# Side-chain swaps in an antibody Fv against an ArsR/SmtB transcription factor

The target is an ArsR/SmtB family transcription factor from Microbacterium.

Target sequence: MPGFVPTPLGENVEAAIDILGNRIRVAILGYLQAHGPALRGEIATALGLVPGTVSSQLGVLLDAGVITTDPPAEQIRPGSRVRYVAVPERIDHLYLTLGQALGVTVDR

Starting Fv, with VH and VL each numbered sequentially: VH: QVQLVESGGGLVQPGGSLRLSCAASGLTEEFLYSNWVRQAPGKGLEWVSVISLIGKINYADSVKGRFTISRHNSKNTLYLEMNSLRPEDTAVYYCARNYDEGNNNYTVWGQGTTVTVSS VL: DIQLTQSPSSLSASVGDRVTITCQASQDIDTDLNWYQQKPGKAPKLLIYDATYLQTGVPSRFSASGSGTDFTFTISSLQPEDIATYYCQHLNYYPGYYMTFGGGTKVEIK

Every structure and binding outcome here comes from computation, not from measurement.

## Trial 1: VH Y33R + VH D100T

VH Y33 lies against target S56, G59 and V60, hydrogen-bonding to that helix's backbone, while VH D100 bonds to target Q57. What do arginine and threonine do here?

Result: The variant is predicted to bind more weakly, so the start remains the working design. Threonine keeps the Q57 bond, but arginine finds no lasting contact. Losing the aromatic ring is the likelier cause, though neither swap is isolated.

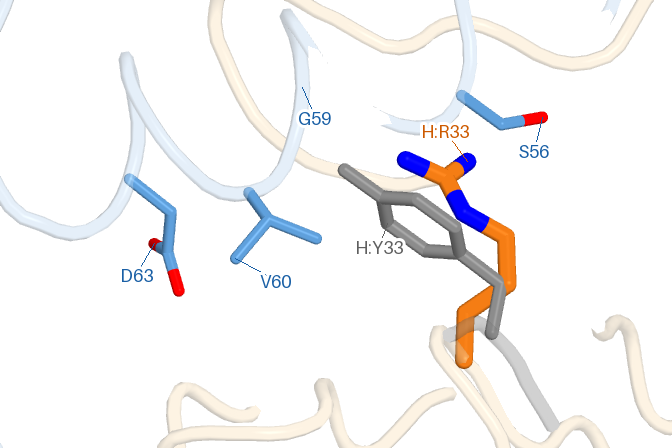
VH Y33R near target S56, G59, V60 and D63, with the old side chain gray, the new orange and target residues blue. Here and below, any dashes link polar atoms that lie close in one sampled model; the text goes by what most predictions agree on, which may be fewer bonds.

## Trial 2: VH K56N + VH D100L

VH K56 rests against target D63, and VH D100 hydrogen-bonds to target Q57. What happens when both lose their charge?

Result: Predicted binding is about the same, and neither swap is kept. Asparagine adds a hydrogen bond to D63, while leucine loses the Q57 bond and only grazes the target. These effects may offset each other.

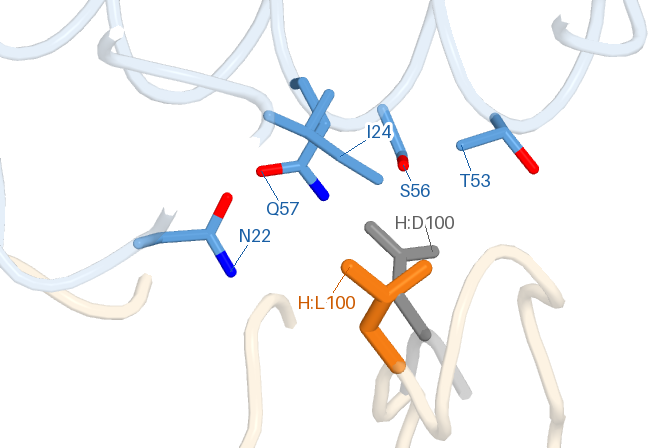
VH D100L near target N22, I24, T53, S56 and Q57.

## Trial 3: VH L32W + VH L53N

VH L32 contacts target Q57 and V60, while VH L53 brushes target D18, R25 and V60. How do a bulky ring and a polar amide compare?

Result: The modelled interaction gets much weaker, and the pair is dropped. Tryptophan keeps the same partners and asparagine skims V60, but VH E30 loses its salt bridge to target R25, and VH Y33 its packing against target S56 and G59. Either swap could be unsettling its neighbors.

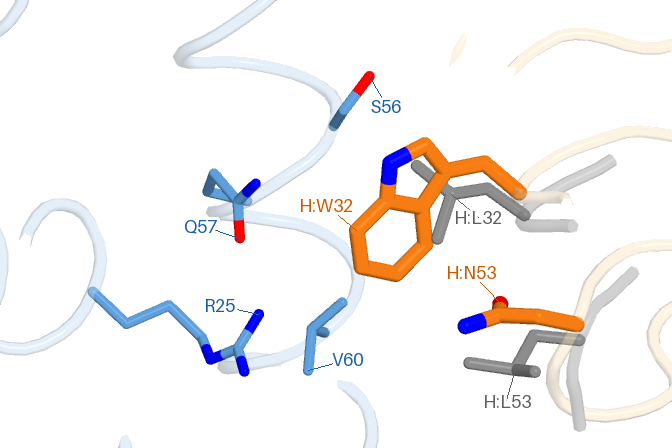
VH L32W + VH L53N near target R25, S56, Q57 and V60, with the old binder overlaid on the new pose.

## Trial 4: VH D100N

VH D100 hydrogen-bonds to target Q57. Does its neutral counterpart behave differently?

Result: This variant is predicted to bind more tightly and becomes the working design. Asparagine bonds to target S56 as well as Q57, and VH L32 and Y33 gain contacts with S56. These uncharged polar partners may prefer a side chain that hydrogen-bonds without burying a charge.

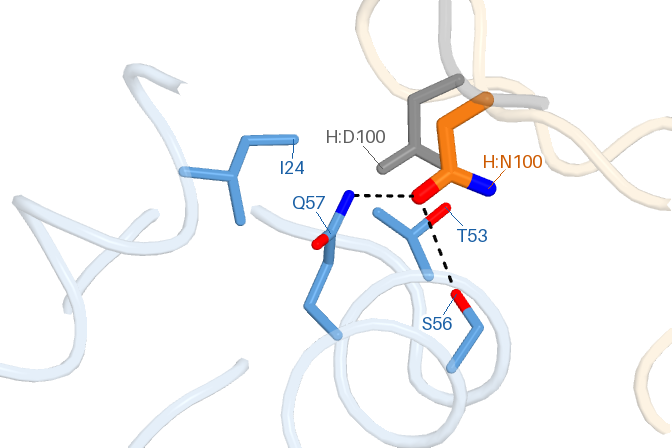
VH D100N near target I24, T53, S56 and Q57.

## Trial 5: VH N100D + VL Y94L

VH N100 bonds to target S56 and Q57, and VL Y94 covers target L62, T69 and A73. What follows from restoring aspartate and trading the ring for leucine?

Result: The modelled interaction gets weaker, so the working design stands. Leucine no longer reaches A73, while aspartate retains the bonds to S56 and Q57. Reduced packing, the returning charge or both could be responsible.

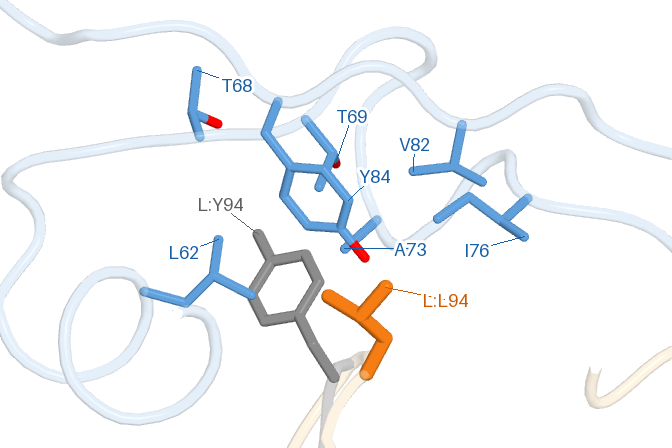
VL Y94L near target L62, T69, A73 and I76.

## Trial 6: VL Y93H

VL Y93 sits against target S55 and S56. How does a smaller ring fare?

Result: Predicted binding is weaker, and tyrosine stays. Histidine touches the same serines, but VH Y33 loses its bond to the target S56 backbone. Tyrosine's broader ring probably fits this surface better.

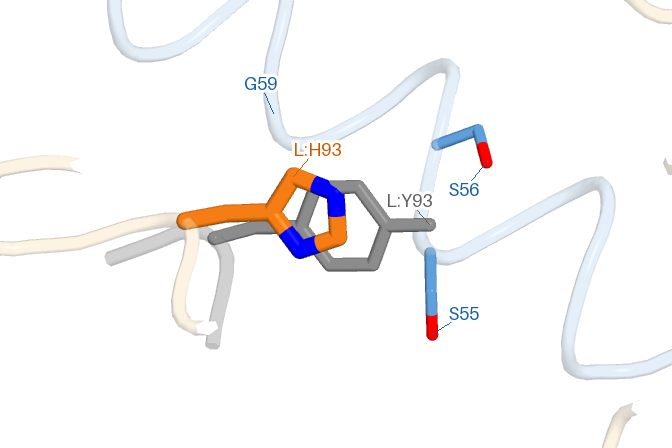
VL Y93H near target S55, S56 and G59.

## Trial 7: VH L32E + VL Y94W

VH L32 meets target S56, Q57 and V60, and VL Y94 meets target L62, T69 and A73. What do an acid and a larger ring change?

Result: The modelled interaction holds roughly steady, and neither swap is adopted. Glutamate hydrogen-bonds to Q57 but gives up S56, while tryptophan loses T69. Gains and losses appear to balance.

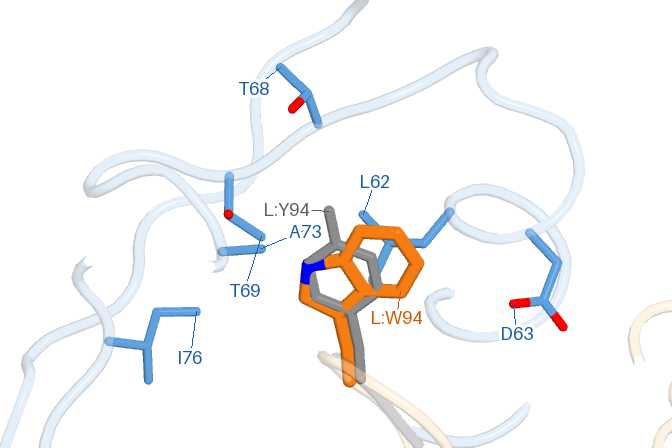
VL Y94W near target L62, T69, A73 and I76.

## Trial 8: VH N103R + VH N105Q

VH N103 nestles against target L49 and V50, hydrogen-bonding to V50 and T53, while VH N105 touches target G52. What if both side chains grow longer?

Result: The pair is predicted to bind more weakly and is set aside. Arginine leaves V50 and bonds to the target G48 backbone, while glutamine leaves G52 and bonds to target S56. The new bonds may not repay the lost fit.

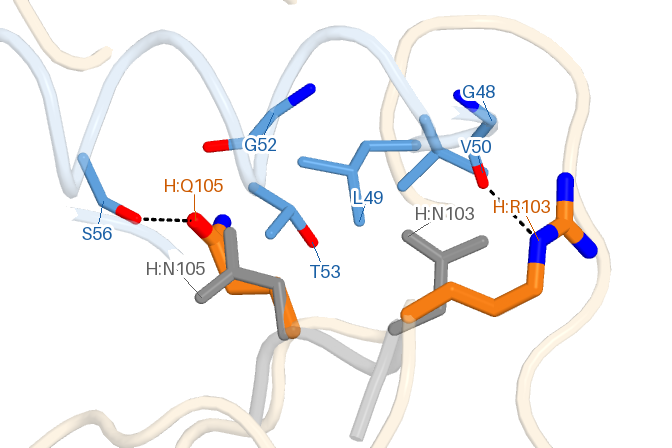
VH N103R + VH N105Q near target G48, L49, V50, G52 and S56.

## Trial 9: VH K56L + VL Y53W

VH K56 contacts target D63, and VL Y53 only skims target V50. Do more hydrophobic side chains matter here?

Result: Predicted binding hardly moves, leaving the working design unchanged. Leucine still meets D63 and tryptophan settles against target P51, but VH L32 and Y33 lose some helix packing, possibly cancelling any gain.

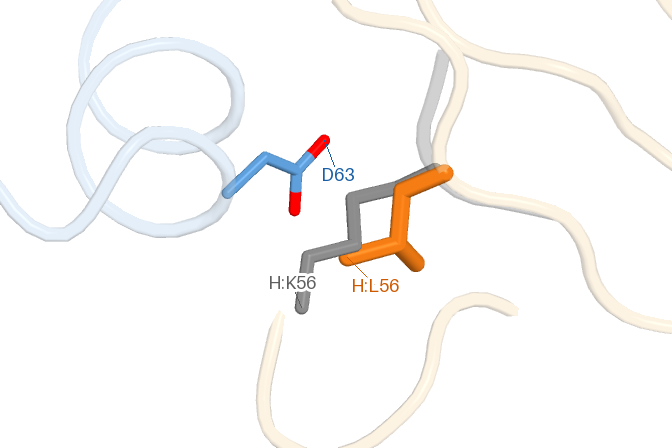
VH K56L beside target D63.

## Trial 10: VH N100T + VL Q27F

VH N100 bonds to target S56 and Q57, and VL Q27 leans on target P78. How do threonine and phenylalanine compare?

Result: Modelled binding is essentially level, and neither swap carries forward. Threonine bonds only to Q57, and phenylalanine keeps P78. A neutral partner for Q57 may suffice, unless phenylalanine is masking a loss.

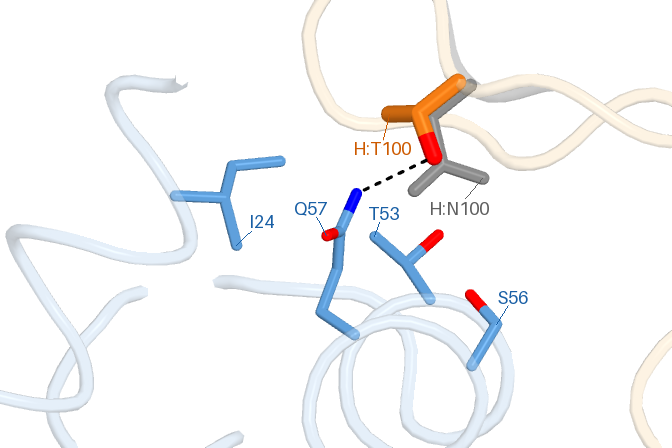
VH N100T near target I24, T53, S56 and Q57.

## Trial 11: VH L53I + VL Y93E

VH L53 lightly touches target D18, R25 and V60, while VL Y93 covers target S55 and S56. What comes of isoleucine and glutamate here?

Result: The variant is predicted to bind far more weakly and is discarded. Isoleucine meets V60 more fully, but glutamate merely brushes the serines and target D63, and VH Y33 loses helix packing. Replacing a ring with an acid near acidic D63 is a plausible cause, though isoleucine may contribute.

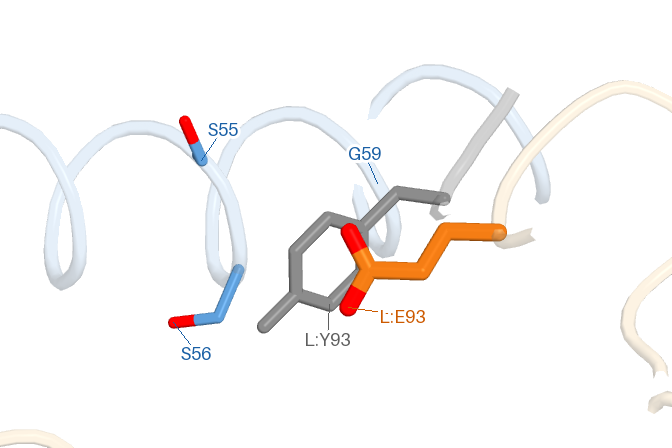
VL Y93E near target S55, S56 and G59.

## Trial 12: VH N105Q + VH T107S

VH N105 touches target G52, while VH T107 has no persistent target contact. What does lengthening one and trimming the other do?

Result: The modelled interaction gets stronger, and both swaps enter the working design. Glutamine stays on G52, and serine remains off the target. Elsewhere, VL D50 gains target V50 and VL P95 gains target I76. A subtle loop shift is possible, but the swapped residues' own contacts don't explain the gain.

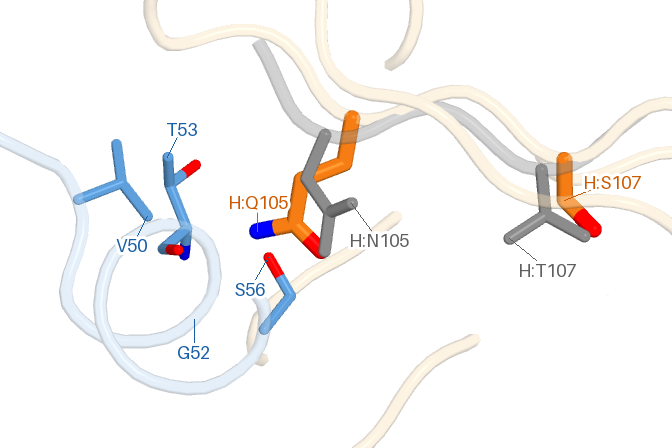
VH N105Q + VH T107S with target V50, G52, T53 and S56.

## Trial 13: VH K56N + VL D32E

VH K56 lies against target D63, and VL D32 forms a salt bridge with target R40. What do an amide and a longer acid bring?

Result: Predicted affinity stays about level, so neither is retained. Asparagine hydrogen-bonds to D63, and glutamate keeps the bridge while bonding to target S55. The added bonds may simply replace bonds to water.

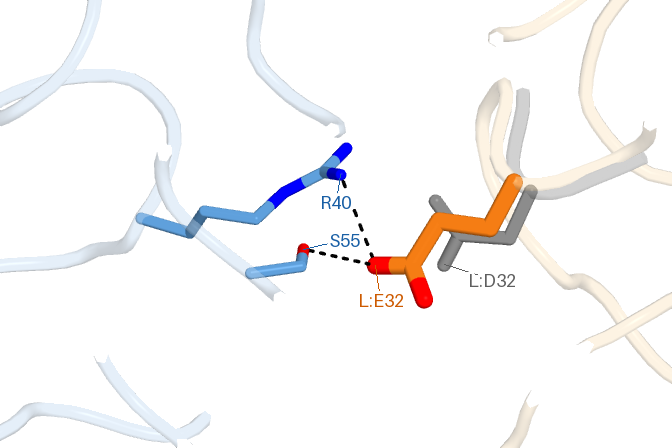
VL D32E near target R40 and S55.

## Trial 14: VL D28S + VL D30V

VL D28 now has no stable target contact, whereas VL D30 forms a salt bridge with target R40. What happens without these acids?

Result: The modelled interaction is little changed, and the working design keeps its aspartates. Serine finds no partner, and valine only grazes R40. This bridge seems dispensable, perhaps because VL D32 still pairs with that arginine.

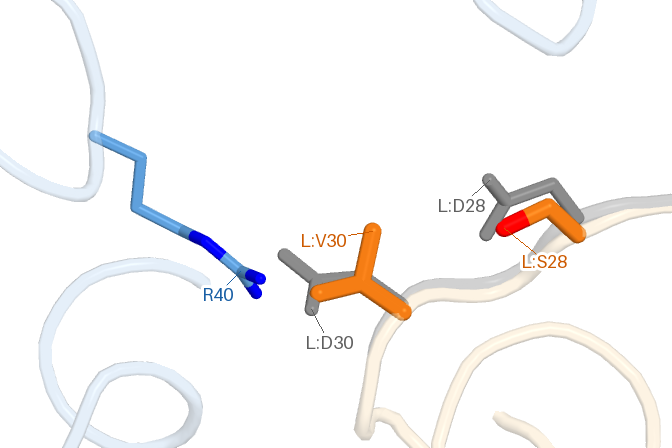
VL D28S + VL D30V with target R40.

## Trial 15: VH I54F + VH I57T

VH I54 contacts target I19, V60, D63 and A64, while VH I57 has no regular target partner. How do phenylalanine and threonine fare?

Result: The variant is predicted to bind more tightly and becomes the working design. Phenylalanine keeps I19, V60 and A64 and exchanges D63 for target D18. VH L32 regains target Q57, and VH L53 closes onto target V60. The ring probably fills this largely hydrophobic patch better, though threonine, still out of contact, could act indirectly.

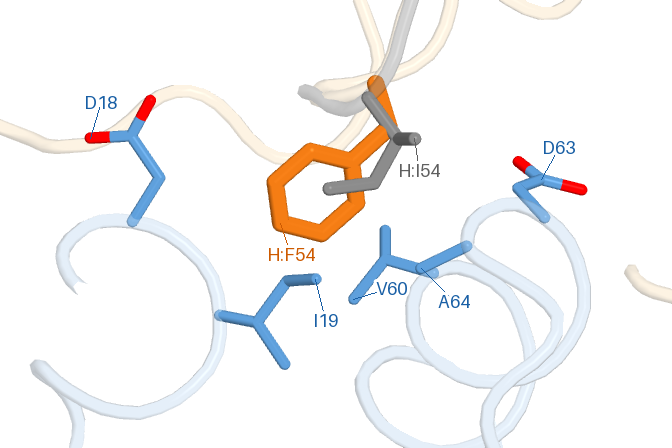
VH I54F near target D18, I19, V60, D63 and A64.

## The final design: VH I54F + I57T + D100N + N105Q + T107S

The best design combines the swaps from trials 4, 12 and 15, leaving VL unchanged. It is predicted to bind far more tightly than the start, with a confidently modelled interface.

Final sequence: VH: QVQLVESGGGLVQPGGSLRLSCAASGLTEEFLYSNWVRQAPGKGLEWVSVISLFGKTNYADSVKGRFTISRHNSKNTLYLEMNSLRPEDTAVYYCARNYNEGNNQYSVWGQGTTVTVSS VL: DIQLTQSPSSLSASVGDRVTITCQASQDIDTDLNWYQQKPGKAPKLLIYDATYLQTGVPSRFSASGSGTDFTFTISSLQPEDIATYYCQHLNYYPGYYMTFGGGTKVEIK

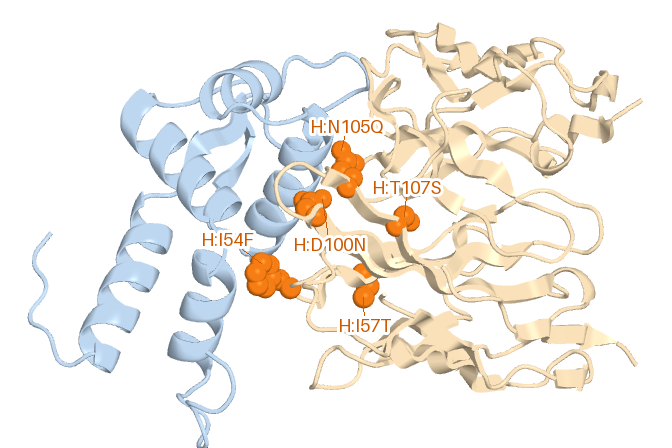
The whole final complex, with the target pale blue, the binder pale orange and side chains that differ from the start as orange spheres.

## What this target wants from a binder

The predictions favor broad packing along the target helix around S55 to A64. That means tyrosine at VL 93 and, judging from paired swaps, aromatic rings at VH 33, VH 54 and VL 94. Beside target S56 and Q57, they favor a neutral hydrogen-bonding residue at VH 100, with asparagine best supported.

Around this core, the favored design keeps leucines at VH 32 and 53 against target V60, and VH N103 beside target V50. VH Q105 is favored alongside VH S107, but not alongside VH R103. Salt bridges join VH E30 to target R25, VH K75 to target D18, and VL D30 and D32 to target R40, although VL D30 appears optional. VH 56 seems tolerant of lysine, asparagine or leucine.

The predictions argue against histidine at VL 93. With less certain blame, they also discourage glutamate there, arginine at VH 33 or 103, tryptophan at VH 32, leucine at VL 94, and asparagine or isoleucine at VH 53. Extra hydrogen bonds alone do not reliably strengthen modelled binding.